Side-chain swaps in a nanobody against a Streptomyces N-acetyltransferase

The target is an N-acetyltransferase from Streptomyces: MTRHPRSTRPESGAAPAFHATSAGRPAGPRELLIRDAADREIGRIEFRLCRACGTGHVESVTVAPSWQGQGLAREALHRILPDDLALTWTTSRQTGQGRAFFAAVTEETGIDFPAGQPGCVHLREPG

The starting nanobody, numbered sequentially along its chain, is: QVQLQESGGGLVQAGGSLRLSCAASGNIFSLYTMGWYRQAPGKEREFVAGIDDDGNTDYADSVKGRFTISRDNAKNTVYLQMNSLKPEDTAVYYCAVLNFALAGPSRKPDYWGQGTQVTVSS

Every structure and outcome here is computed, and none has been confirmed by experiment.

1. Problem: Binder Asn56, in CDR2, rests against target Arg93. What does N56L do? Solution: It is predicted to destabilize the complex. The mutant has no reliable pose, but leucine may be a poor neighbor for a charged arginine. The starting design remains the template, the best design so far.

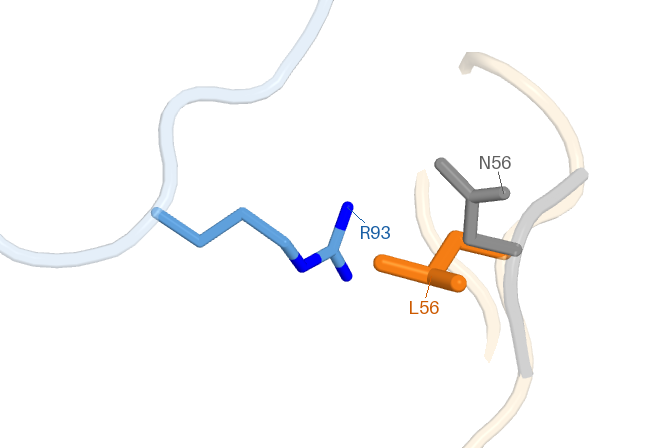
N56L is overlaid on the template's pose, with the old side chain gray, the new one orange and target Arg93 blue. In every panel, a dashed line is a polar contact in that particular model; the text follows the consensus of the predictions, so the two can differ.

2. Problem: In the binder's CDR3, Asn99 grazes target Val61 and Thr62, while Tyr111 lies on target Ala64 and Pro65. How does N99F+Y111L fare? Solution: The pair is predicted to destabilize the complex. The binder's placement becomes uncertain, and neither swap can be blamed alone.

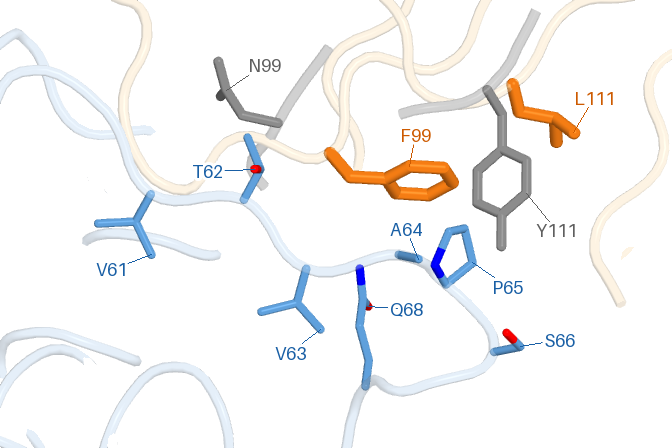
N99F+Y111L is shown near target Val61, Thr62, Ala64 and Pro65.

3. Problem: Binder Phe100 occupies a pocket formed by target Val61, Ala73, Gln97 and Phe101, and binder Tyr111 meets target Ala64 and Pro65. What follows from F100W+Y111R? Solution: This mutant is predicted to destabilize the complex and has no dependable pose. Tryptophan may crowd the pocket, or arginine may suit the nonpolar patch poorly.

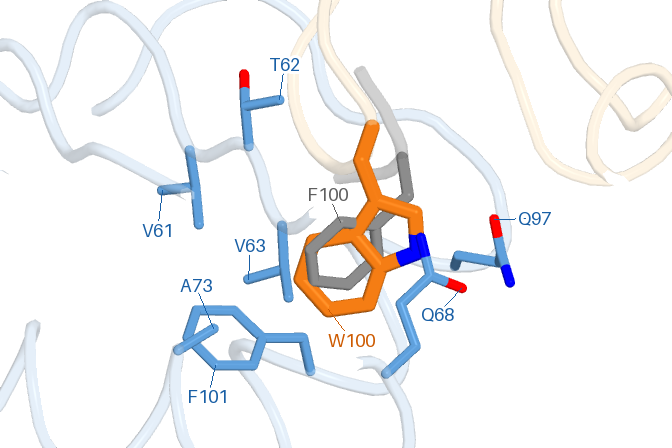
F100W appears among target Val61, Ala73, Gln97 and Phe101.

4. Problem: Binder Asp54, in CDR2, forms a salt bridge with target Arg99 and a hydrogen bond to the target's Gly96 backbone. What does D54N do? Solution: The swap is predicted to destabilize the complex. Its contacts cannot be assigned, but losing the negative charge beside Arg99 is a plausible cause.

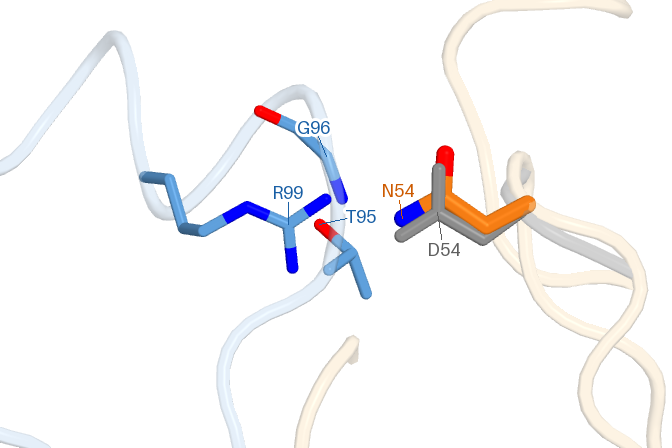
D54N is overlaid on the template's pose near target Thr95, Gly96 and Arg99.

5. Problem: Binder Asp53 hydrogen-bonds to the backbone of target Gly96 and Gln97, binder Ala101 bonds through its backbone to target Thr95, and binder Tyr111 touches target Ala64 and Pro65. What about D53L+A101W+Y111L? Solution: Together they are predicted to destabilize the complex, and no clear pose emerges. Leucine cannot make aspartate's side-chain hydrogen bonds, though any of the swaps could be responsible.

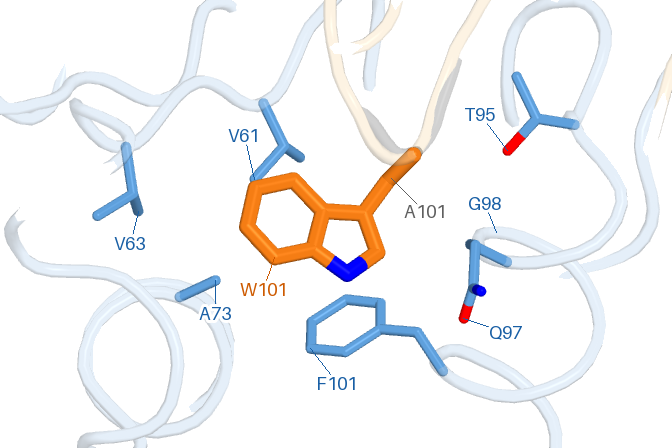
A101W is shown with target Val61, Ala73, Thr95 and Phe101.

6. Problem: Binder Phe100 fills the pocket beside target Val61, and binder Gly104 only brushes target Arg93. How does F100L+G104K fare? Solution: It is predicted to destabilize the complex. Without a trustworthy pose, poorer pocket filling and an ill-placed lysine both remain guesses.

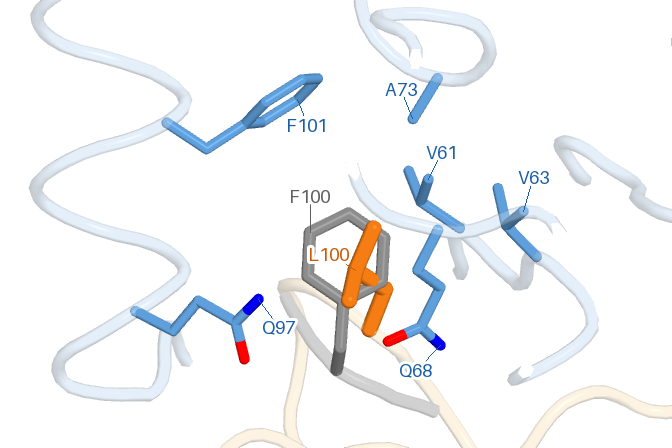
F100L appears among target Val61, Ala73, Gln97 and Phe101.

7. Problem: Binder Tyr32, in CDR1, leans on target Pro65 and Gln68 and hydrogen-bonds to Gln68 and the target's Val63 backbone. What does Y32K do? Solution: Lysine here is predicted to destabilize the complex. The pose is unresolved, but a flexible, charged chain probably cannot replace a flat ring tipped with a hydroxyl.

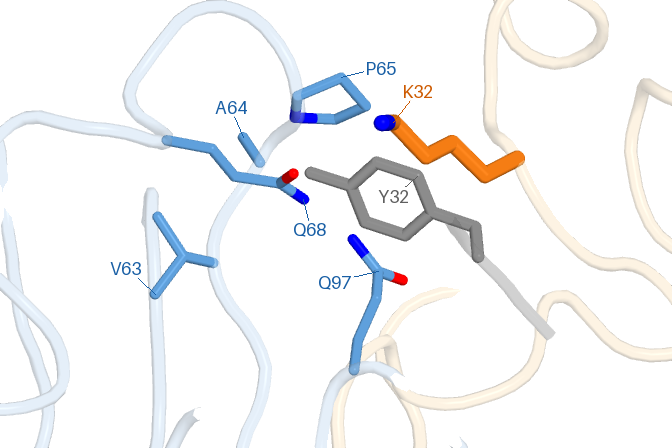
Y32K is shown beside target Val63, Pro65 and Gln68.

8. Problem: Binder Asp52, in CDR2, forms a salt bridge with target Arg93 and touches target Thr95. What follows from D52N? Solution: The amide is predicted to destabilize the complex, so the starting design is still the template. No reliable pose shows whether charge or fit is responsible.

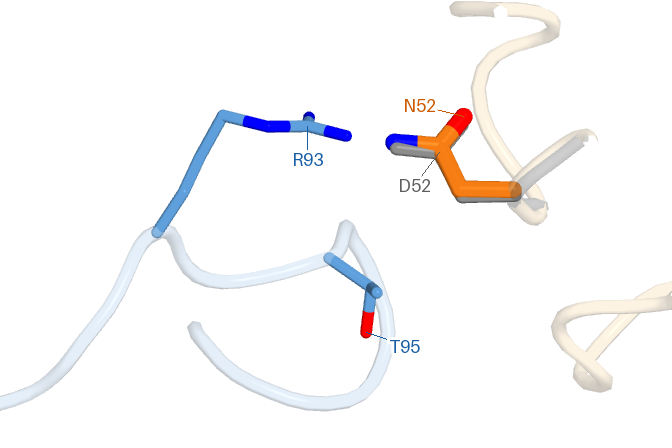
D52N is overlaid on the template's pose near target Arg93 and Thr95.

9. Problem: Binder Phe100 holds the pocket, while binder Ala101 and Ala103 make backbone hydrogen bonds with target Thr95 and Arg93, respectively. What does F100G+A101F+A103Y do? Solution: This mutant is predicted to stabilize the complex and becomes the template. The pose shifts, and the binder's new Phe101 takes over the pocket, adding contact with target Gly98 and a backbone bond with target Val61. Binder Tyr103 keeps alanine's contacts. Elsewhere, binder Asp52 now pairs with target Arg99, while binder Val2, Ile28 and Tyr32 leave target Pro65. The ring may enter the pocket more favorably from position 101, with glycine giving it room, but no swap is tested alone.

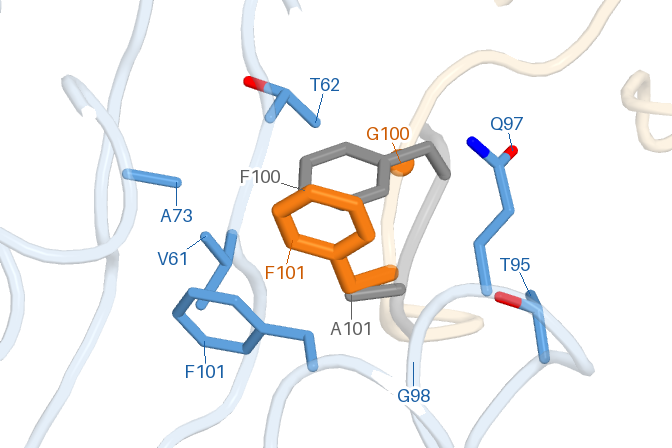
F100G+A101F is shown with target Val61, Ala73, Thr95, Gly98 and Phe101.

10. Problem: In this template, binder Asp52 touches target Thr95 and forms a salt bridge with target Arg99. How does D52N fare here? Solution: Again it is predicted to destabilize the complex, and it is dropped. Asn52 only skims target Thr95, Gly96 and Arg99, suggesting that it gives up both packing and charge pairing for little in return.

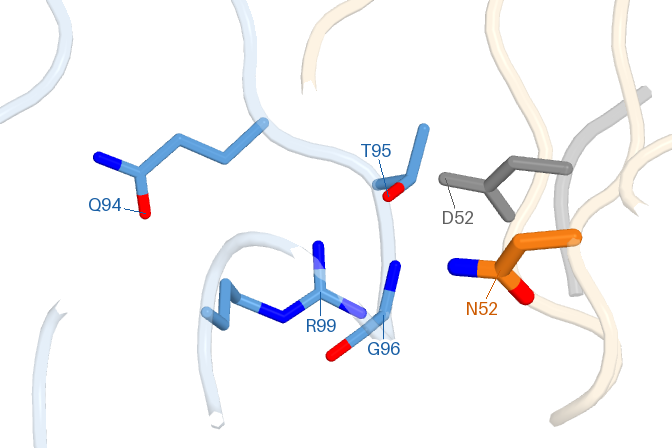
D52N appears near target Thr95, Gly96 and Arg99.

11. Problem: Binder Asn56 now makes only glancing contact with target Arg99. What does N56D do? Solution: The swap is predicted to stabilize the complex and joins the template. Asp56 forms salt bridges with target Arg93 and Arg99. Charge complementarity probably explains the gain, and fits leucine's earlier loss at this position.

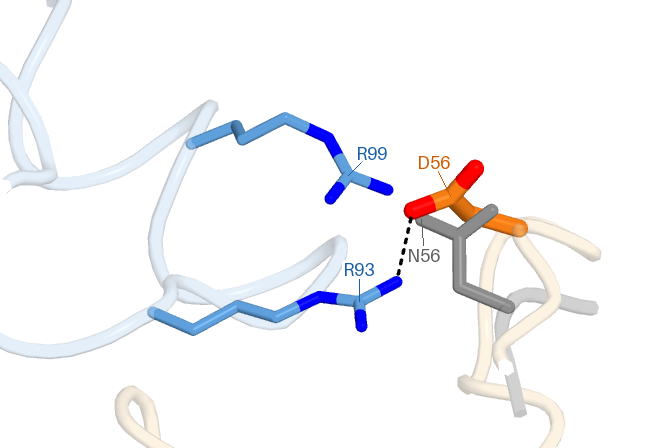
N56D is shown with target Arg93 and Arg99.

12. Problem: Binder Leu102, in CDR3, nestles among target Val58, Glu59, Ser60, Thr91, Ser92, Gln94 and Phe102. What follows from L102G? Solution: Glycine is predicted to destabilize the complex severely, so leucine stays. The mutant cannot be placed with confidence. Removing the side chain likely empties a second pocket and may also loosen the loop.

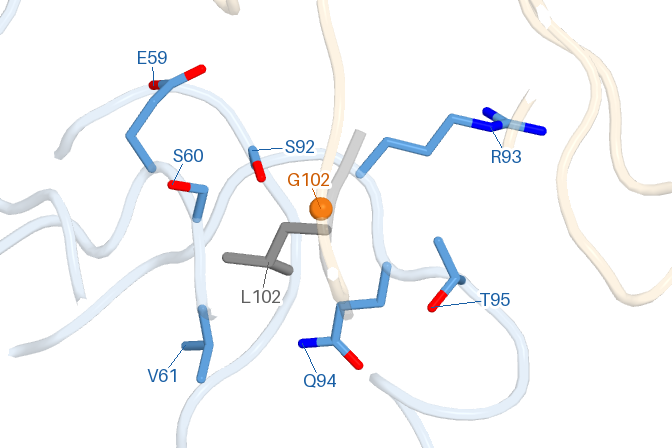
L102G appears beside target Glu59, Ser60, Ser92 and Gln94.

13. Problem: Binder Asp52 touches target Thr95, hydrogen-bonds to the target's Gly96 backbone and pairs with target Arg99. What does D52L do? Solution: It is predicted to stabilize the complex and is carried forward. Leu52 keeps the Thr95 packing without either polar bond. Binder Leu31 gains contact with target Gln97, and binder Asp53 with Thr95, while a few other contacts lapse. Aspartate and leucine both lie against Thr95 where asparagine hardly does, so packing may matter more here than charge, especially with binder Asp56 now serving the arginines.

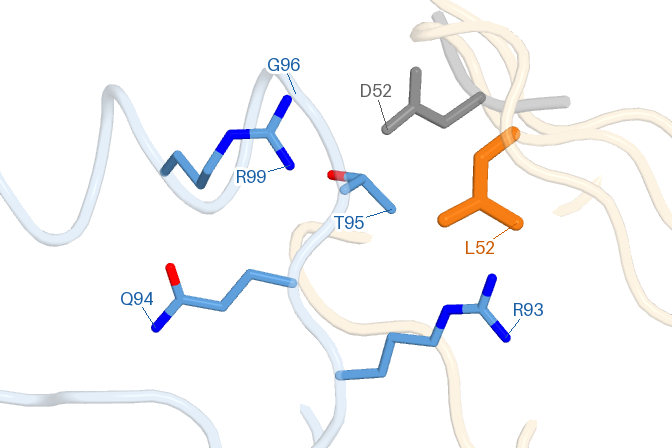
D52L is shown near target Arg93, Thr95, Gly96 and Arg99.

14. Problem: Binder Leu31, in CDR1, rests on target Gln97, and binder Gly104 just reaches target Glu59. How does L31F+G104E fare? Solution: The pair is predicted to stabilize the complex, giving a new template. Phe31 stays on Gln97, and binder Tyr32 regains target Pro65. Glu104 touches and hydrogen-bonds to target Ser60, despite the nearby negative charge of target Glu46. The added contacts may outweigh that repulsion, but the credit cannot be divided between the swaps.

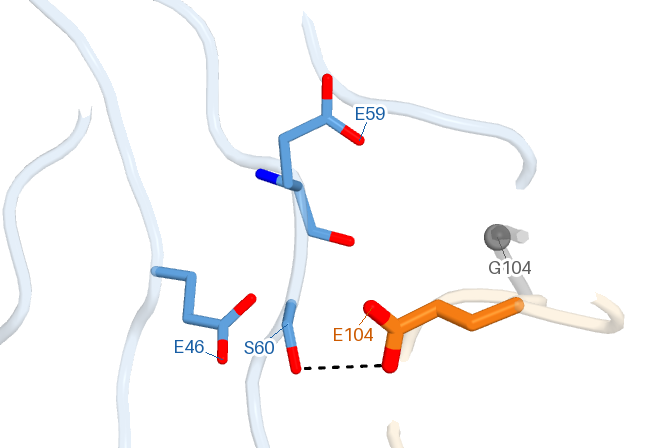
G104E appears with target Glu46, Glu59 and Ser60.

15. Problem: Binder Glu104 bonds to target Ser60 and sits close to target Glu46. What does E104H do? Solution: Predicted stability is about the same, and the template keeps glutamate. His104 lies against target Glu59 and hydrogen-bonds to its backbone. One polar contact seems to substitute for another, with no clear net benefit from removing the like charge.

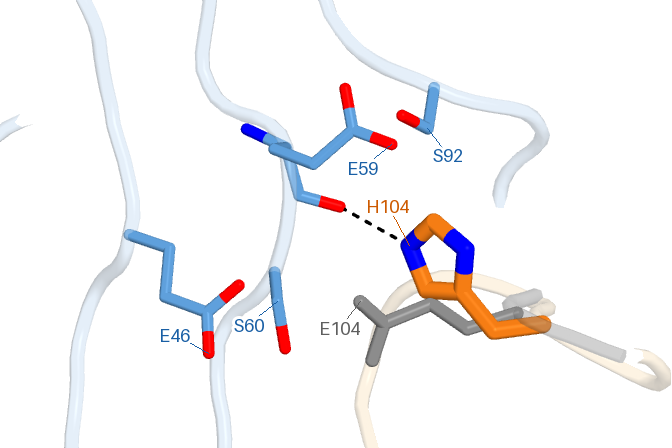
E104H is shown with target Glu46, Glu59, Ser60 and Ser92.

The best design carries L31F+D52L+N56D+F100G+A101F+A103Y+G104E and is predicted, with a confidently modelled interface, to form a far more stable complex than the start: QVQLQESGGGLVQAGGSLRLSCAASGNIFSFYTMGWYRQAPGKEREFVAGILDDGDTDYADSVKGRFTISRDNAKNTVYLQMNSLKPEDTAVYYCAVLNGFLYEPSRKPDYWGQGTQVTVSS

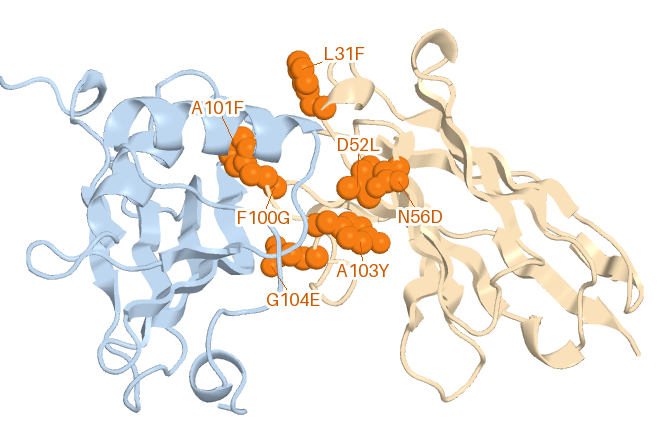
The final complex shows the target in pale blue and the binder in pale orange, with side chains that differ from the start as orange spheres.

The predictions favor a binder with two hydrophobic anchors in CDR3. One is phenylalanine at 101, introduced along with Gly100 and Tyr103, in the pocket lined by target Val61, Ala73 and Phe101. The other is leucine at 102, against target Val58 and Phe102. Backbone hydrogen bonds to target Val61, Arg93 and Thr95 hold this loop in place.

In CDR2, they favor aspartates at 54 and 56 facing target Arg99 and Arg93, and leucine at 52 against target Thr95, with binder Asp53 retained against the target backbone. Binder Phe31 and Tyr32 supply ring contacts, and position 104 accepts glutamate or histidine. The predictions argue against stripping the side chain from 102, and against asparagine at 52 or 54, leucine at 56 and lysine at 32.